# Mutating a minibinder against a Gallaecimonas RanBP2-type domain-containing protein

The target was a RanBP2-type domain-containing protein from Gallaecimonas.

Target sequence: MTESLLYTASNTIEAHLLQGLLGGEGIQVRLDSDLLMGAVGDLPTEVQQVRLWCYPYHLNAARQVLENYFKSVGDDWFCGQCGEHNGGAFEFCWHCRQPRKGN

Starting binder sequence: SMEERRRLKGNAIRIIEHIIREIEELGDPQFDFMREMMKEVLEEVKEDDNTTEEELRKLIRILEEMLMKVRKAAQ

Predicted complex (target, then binder):
Amino acid sequence: MTESLLYTASNTIEAHLLQGLLGGEGIQVRLDSDLLMGAVGDLPTEVQQVRLWCYPYHLNAARQVLENYFKSVGDDWFCGQCGEHNGGAFEFCWHCRQPRKGN
Amino acid sequence: SMEERRRLKGNAIRIIEHIIREIEELGDPQFDFMREMMKEVLEEVKEDDNTTEEELRKLIRILEEMLMKVRKAAQ
């Protein structure tokens, strides 16, 4: 069985996070990176890309997970109770769980 | 801007630390891989000087999804 290309991440941090996100859905993902990418960390000449591969029977589910991740979200906001910065997808503060419009 | 990037980087670090803590409190082995990966990502983010403001916003979106998954499992 041949793995299919799912997504090309712009850096290793994004790739690792997506692998974990998809793994939480039961979708195994292989990263296509080599050792030289880790050694290039302080040279800003070209962007290091990491390819994500999965088995074909996971493709539709995996693409749905990624599509939800890429969806536009509302504006960022600061929690009025604890002061933490929250992305637009949070209706409640990630830190203290105060509702976004608590007043 | 450089101030916005620094603020987003700090936000990402704090969310990652919070995810690790919630996984440890949950105690569910299904998240052992995610916990270890989050520890590695935490170190990468702390030492990274090259991730742009736009890339940091993308990372925060992924972290939001991960935190929501951990919380759903805790219910």
């Amino acid at each position: 069985m041949t793995e299919s290309l799912l997504y090309t991440a712009s850096n290793t941090i994004e790739a690792h996070l997506l692998q974990g996100l998809l793994g939480g859905e039961g979708i195994q993902v292989r990263l296509d990176s080599d050792l030289l990418m880790g050694a290039v960390g302080d040279l800003p000449t070209e962007v290091q890309q990491v390819r994500l591969w999965c088995y074909p029977y996971h493709l539709n589910a995996a693409r749905q997970v990624l599509e939800n991740y890429f969806k536009s979200v509302g504006d960022d906001w600061f929690c009025g109770q604890c002061g933490e910065h929250n992305g637009g997808a949070f209706e409640f503060c990630w830190h203290c769980r105060q509702p976004r419009k608590g007043n | 801007s450089m101030e916005e990037r620094r603020r987003l980087k700090g936000n990402a670090i704090r969310i990652i630390e919070h995810i690790i803590r919630e996984i440890e409190e949950l105690g569910d082995p299904q998240f052992d891989f995610m916990r270890e990966m989050m520890k590695e990502v935490l170190e990468e983010v702390k030492e990274d000087d090259n991730t742009t403001e736009e890339e940091l916003r993308k990372l925060i979106r992924i972290l939001e999804e991960m935190l929501m998954k951990v919380r759903k499992a805790a219910q």

All structures and outcomes here were predicted by computation, not measured.

## 1. His18Ile

His18, on the binder's first helix, rested against the target's Trp94. Changing it to isoleucine was computed to be neutral, so the starting design remained the current lead. Isoleucine also packed against Trp94, suggesting that either side chain could cover this ring.

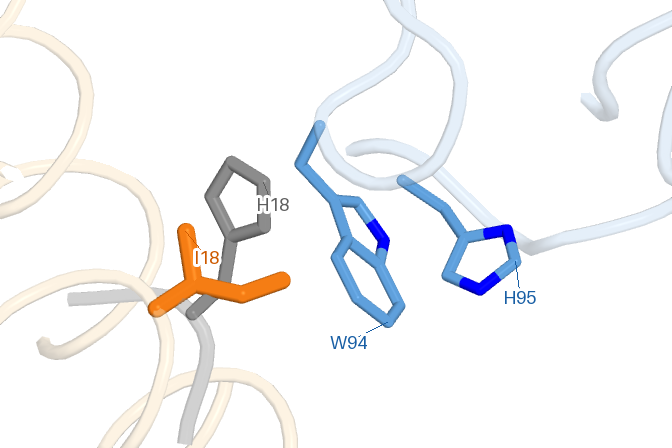
His18Ile near target Trp94 and His95, with the old side chain gray, the new one orange and target residues blue. Throughout, dashed lines are the polar contacts of just the one model drawn; a bond that most other predictions lack is treated as absent in the text.

## 2. Met37Ile

On the binder's second helix, Met37 lay against target His16 and Gly20. The isoleucine mutant was expected to be a stronger binder and became the current lead. Its partners at this position were unchanged, so the contacts did not explain the gain. A less flexible side chain may have cost less to hold in place.

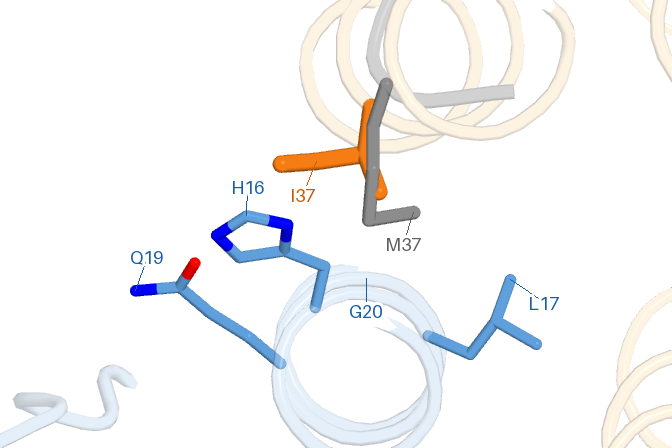
Met37Ile beside target His16, Leu17, Gln19 and Gly20.

## 3. Arg61Val

Arg61, on the binder's third helix, only grazed target Tyr69, Lys71 and Ser72. Valine here was computed to be unfavorable and was dropped. It did pack against Tyr69, but that apparently failed to make up for arginine's reach or charge.

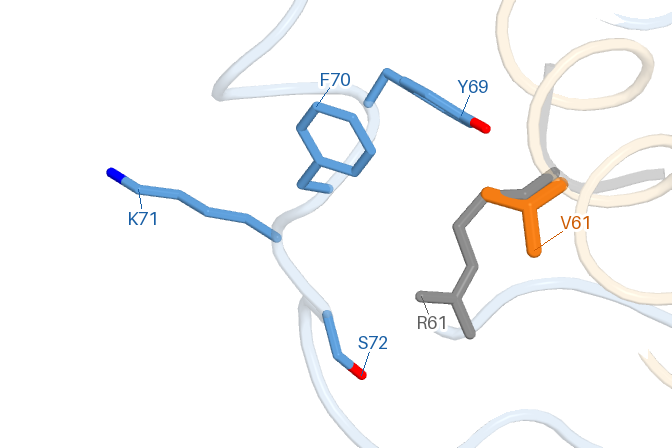
Arg61Val near target Tyr69, Lys71 and Ser72.

## 4. His18Ile and Glu44Gln

This mutant paired His18Ile, next to target Trp94, with a mutation of second-helix Glu44, which touched target Ile13 and hydrogen-bonded to His16. It was expected to be a weaker binder than the current lead and was set aside. Both new residues kept their packing partners, but the His16 bond disappeared. Since His18Ile had been neutral earlier, Glu44Gln was the likelier cause, though it was never tested alone.

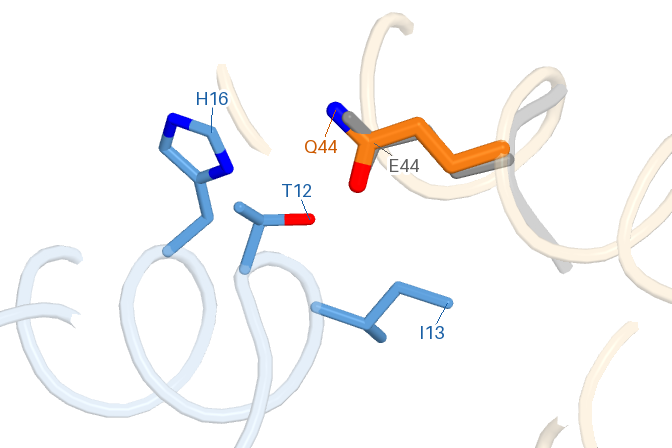
Glu44Gln beside target Thr12, Ile13 and His16.

## 5. Glu64Lys

The binder's Glu64, on the third helix, hydrogen-bonded to the backbone of target Gly87 and leaned on Phe90. Reversing its charge was computed to be strongly unfavorable, and the current lead stood. Lysine touched both residues but lost the bond, probably because it cannot accept a hydrogen bond as a carboxylate does.

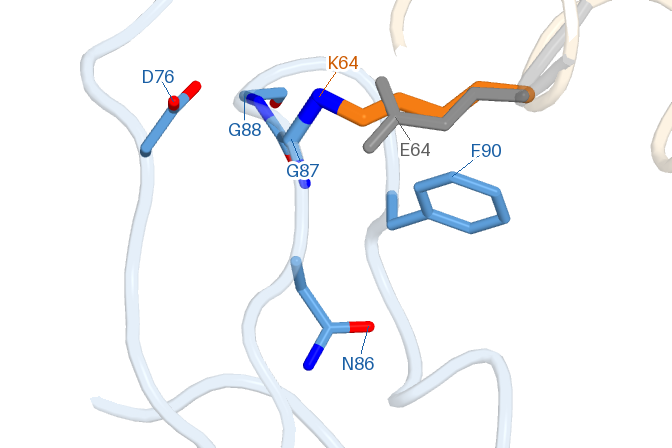
Glu64Lys near target Gly87 and Phe90.

## 6. Met34Gln and Val41Tyr

On the binder's second helix, Met34 brushed target Gly20, Leu21 and Gly24, while Val41 sat against target Leu17. The double mutant was expected to be a much weaker binder and was discarded. No reliable pose emerged. Tyrosine may have been too bulky, or glutamine too polar, but their effects could not be separated.

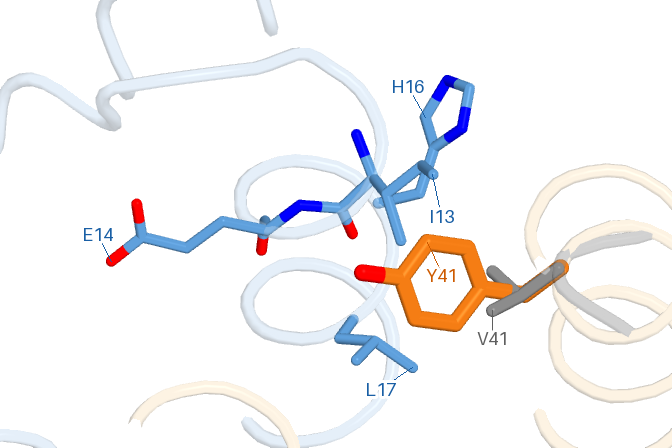
Val41Tyr laid onto the current lead's pose, near target Ile13, His16 and Leu17.

## 7. Lys58Tyr

Lys58, on the binder's third helix, made only glancing contact with target Glu14 and Tyr69. Tyrosine was computed to be highly unfavorable and was not kept. The complex could not be modelled with confidence, leaving crowding and loss of charge as possible explanations.

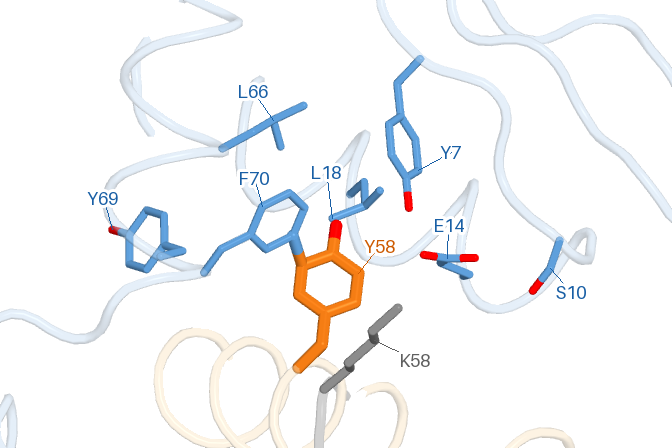
Lys58Tyr among target Glu14, Leu18 and Tyr69.

## 8. Lys58Met

Methionine next replaced the same lysine at the edge of target Glu14 and Tyr69. This mutant was expected to be a far weaker binder, so lysine stayed. Its placement on the target was uncertain. Because methionine is close to lysine in size, missing charge seemed a better explanation than bulk.

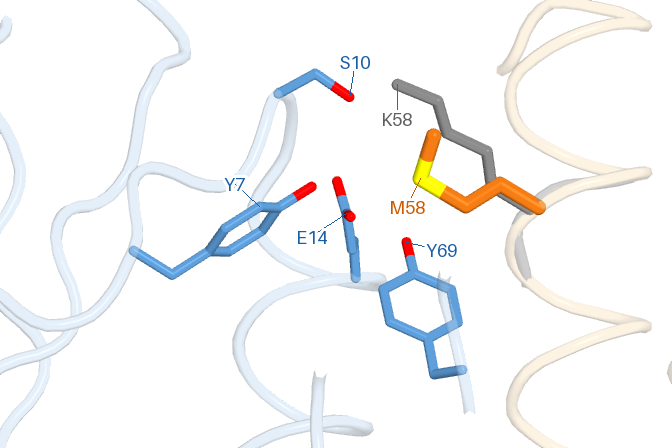
Lys58Met laid onto the current lead's pose, near target Ser10, Glu14 and Tyr69.

## 9. Arg61Met

The binder's Arg61, lightly touching target Tyr69, Lys71 and Ser72, was changed to methionine. The mutation was computed to be very unfavorable and was rejected. Methionine merely skimmed Tyr69. With both short and long nonpolar replacements faring poorly, arginine's charged, hydrogen-bonding tip probably mattered, although the contacts did not show how.

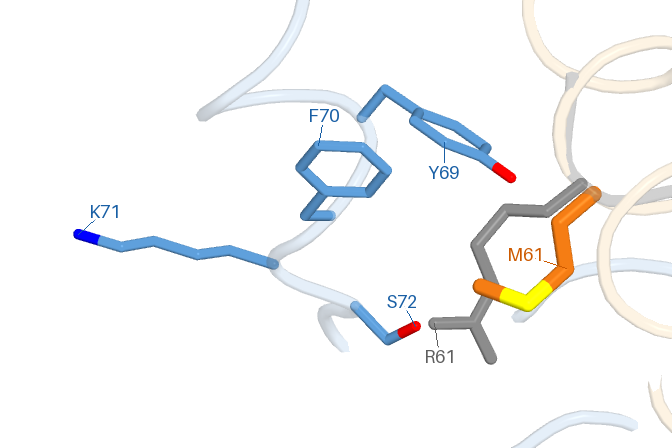
Arg61Met near target Tyr69, Lys71 and Ser72.

## 10. Val41Ile and Glu65Ile

Isoleucine replaced both Val41, which met target Leu17, and third-helix Glu65, which lay against target Leu21 and Tyr69. The pair was computed to be unfavorable, leaving the current lead in place. Ile41 additionally reached target Ile13 and His16, while Ile65 kept glutamate's partners. The wider packing did not explain the loss, and neither mutation could be singled out.

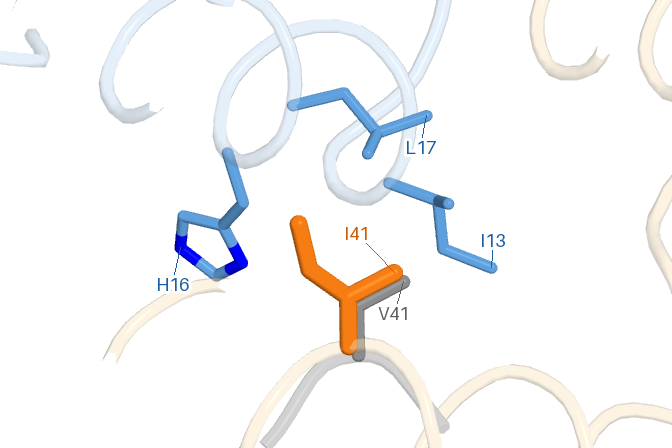
Val41Ile beside target Ile13, His16 and Leu17.

## 11. Lys58Ala

The binder's Lys58, in faint contact with target Glu14 and Tyr69, was trimmed to alanine. The result was expected to be a much weaker binder and was not retained. Again there was no dependable pose. Large, medium and small replacements had all removed a positive charge, which may have complemented target Glu14.

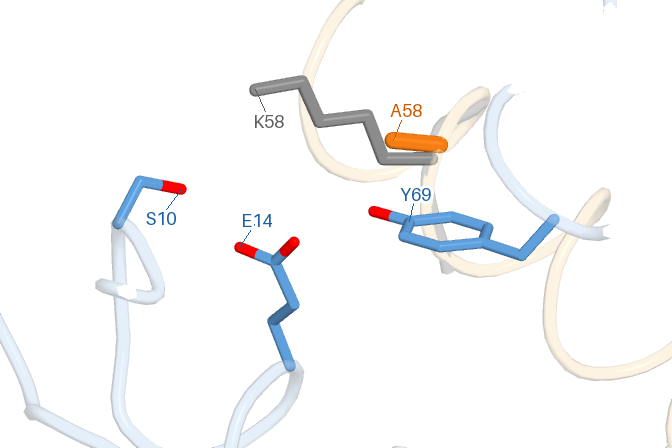
Lys58Ala laid onto the current lead's pose, near target Ser10, Glu14 and Tyr69.

## 12. Asn11Leu

On the binder's first helix, Asn11 hydrogen-bonded to target His85. Leucine was computed to be favorable and joined Met37Ile in the current lead. It packed against target His85 and Trp94, while binder Arg7 gained a hydrogen bond to that histidine. Nonpolar contact with these rings was probably worth more than asparagine's bond.

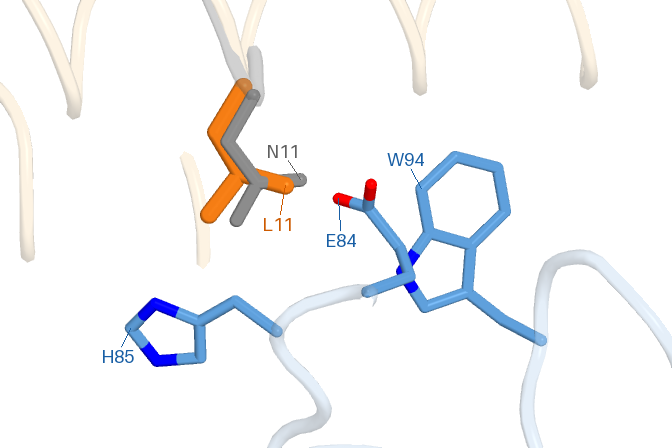
Asn11Leu near target Glu84, His85 and Trp94.

## 13. Leu11Trp

The binder's new Leu11, resting on target His85 and Trp94, was enlarged to tryptophan. This mutant was expected to be a weaker binder, so leucine remained. Tryptophan bonded to the His85 backbone and packed against target His85 and Asn86, but no longer against Trp94. The larger ring may have fitted poorly where leucine had bridged the two side chains.

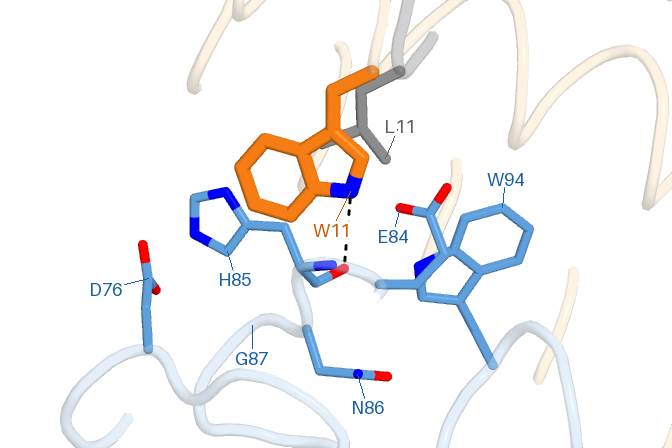
Leu11Trp among target His85, Asn86 and Trp94.

## 14. Ile15Met

Ile15, a turn further along the binder's first helix, contacted target Trp94. Methionine was computed to make little difference and was not adopted. It met the same ring, suggesting some tolerance for different nonpolar shapes.

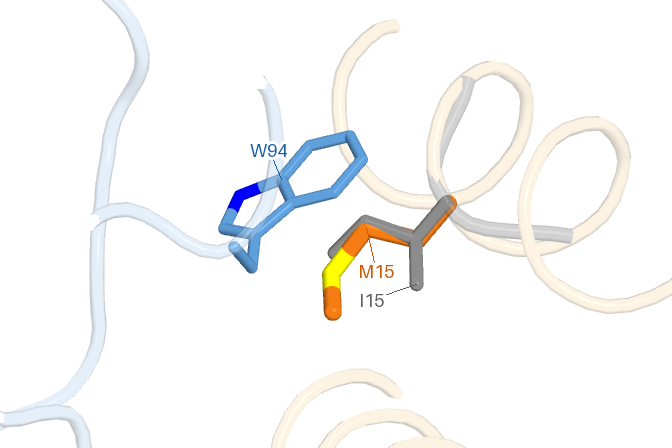
Ile15Met beside target Trp94.

## 15. Arg71Asp

Arg71, late in the binder's third helix, bonded to the backbone of target Trp94 and packed against both that residue and the like-charged Arg97. The aspartate mutant was expected to bind about as well, and the current lead was unchanged. Aspartate formed a salt bridge with target Arg97 but gave up Trp94, as did binder Leu11. The gain and losses plausibly cancelled.

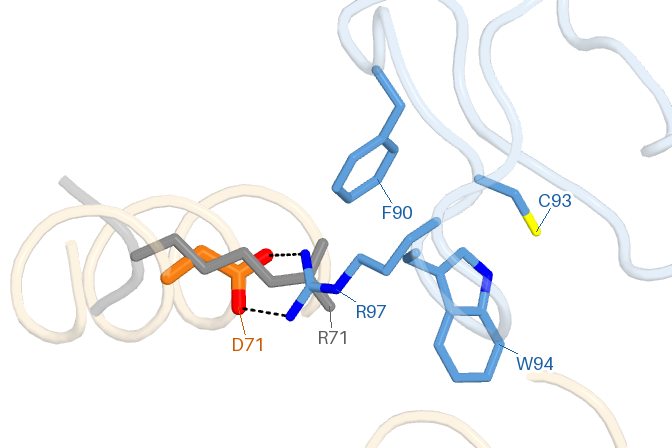
Arg71Asp near target Trp94 and Arg97.

## 16. Leu11Trp and Met38Leu

This mutant altered binder Leu11, against target His85 and Trp94, and second-helix Met38, against target Leu17. Together the mutations were computed to be unfavorable, and neither was kept. Trp11 bonded to the His85 backbone without leucine's packing, and Leu38 hardly reached Leu17. Leu11Trp alone had already been unfavorable, so Met38Leu's contribution was unclear.

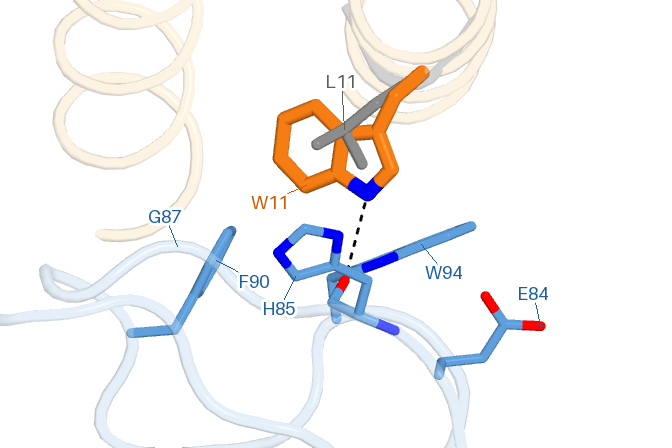
Leu11Trp near target His85, Phe90 and Trp94.

## 17. Glu40Leu and Glu65Leu

Leucine replaced second-helix Glu40, which grazed target His16, and third-helix Glu65, which touched target Leu21 and Tyr69. Expected to be a stronger binder, this mutant became the current lead. Leu40 packed against His16, and Leu65 added target Asn68 to its partners. Nonpolar side chains probably suited these surfaces better than carboxylates, which are costly to shield from water, but neither mutation was tested alone.

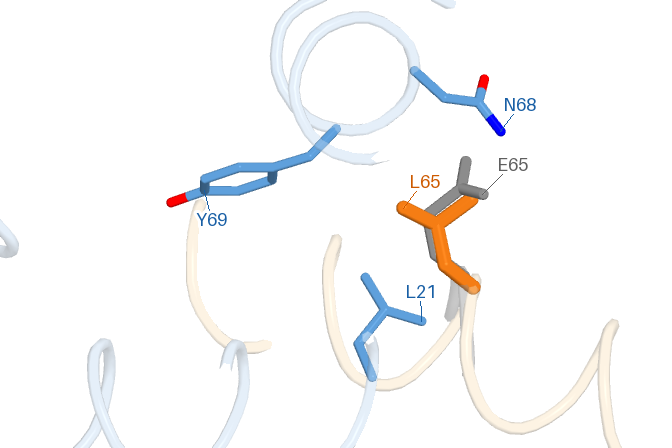
Glu65Leu beside target Leu21, Asn68 and Tyr69.

## 18. Leu59Ile

Leu59, on the binder's third helix, nestled against target Ile13, Glu14 and Leu17. Isoleucine was computed to be roughly equivalent, so leucine stayed. The mutant lost the Glu14 contact but kept Ile13 and Leu17, suggesting that the hydrophobic partners mattered most.

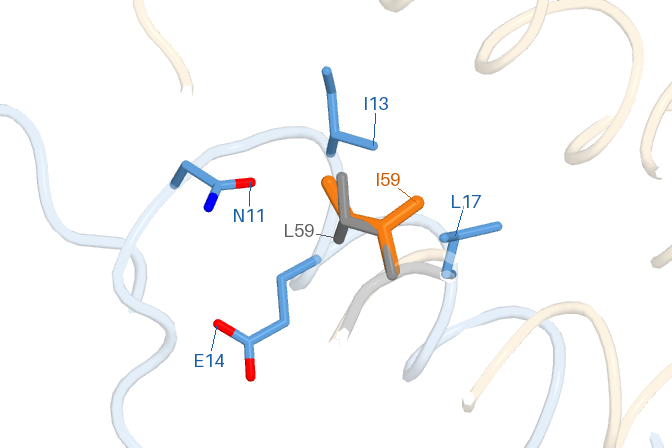
Leu59Ile near target Ile13, Glu14 and Leu17.

## What the predictions favored

The best design carried Asn11Leu, Met37Ile, Glu40Leu and Glu65Leu. Its interface was confidently modelled, and it was expected to be a far stronger binder than the start.

Final binder sequence: SMEERRRLKGLAIRIIEHIIREIEELGDPQFDFMREIMKLVLEEVKEDDNTTEEELRKLIRILELMLMKVRKAAQ

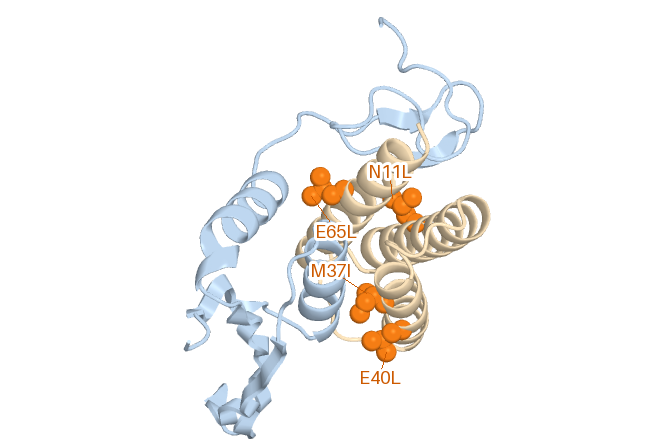
The final complex, with the target pale blue, the binder pale orange and side chains that differ from the start as orange spheres.

The predictions favored nonpolar cover over two target surfaces. The helical face bearing Ile13, His16, Leu17, Gly20 and Leu21, with nearby Tyr69, was met by binder Ile37, Leu40, Val41, Leu59, Ile62 and Leu65. The ring-rich patch of target His85, Phe90 and Trp94 was met by binder Leu11, Ile15, His18, Leu67 and Met68. Medium-sized aliphatic side chains suited both, with some latitude at binder positions 15, 18 and 59.

Around this packing, the predictions favored keeping the binder's Lys58 and Arg61 positive, and Glu64 and probably Glu44 as acidic hydrogen-bond partners. They disfavored uncharged replacements at binder positions 58 and 61, however slight the original contacts looked, along with lysine at 64, tryptophan at 11, and both double mutants that enlarged Val41.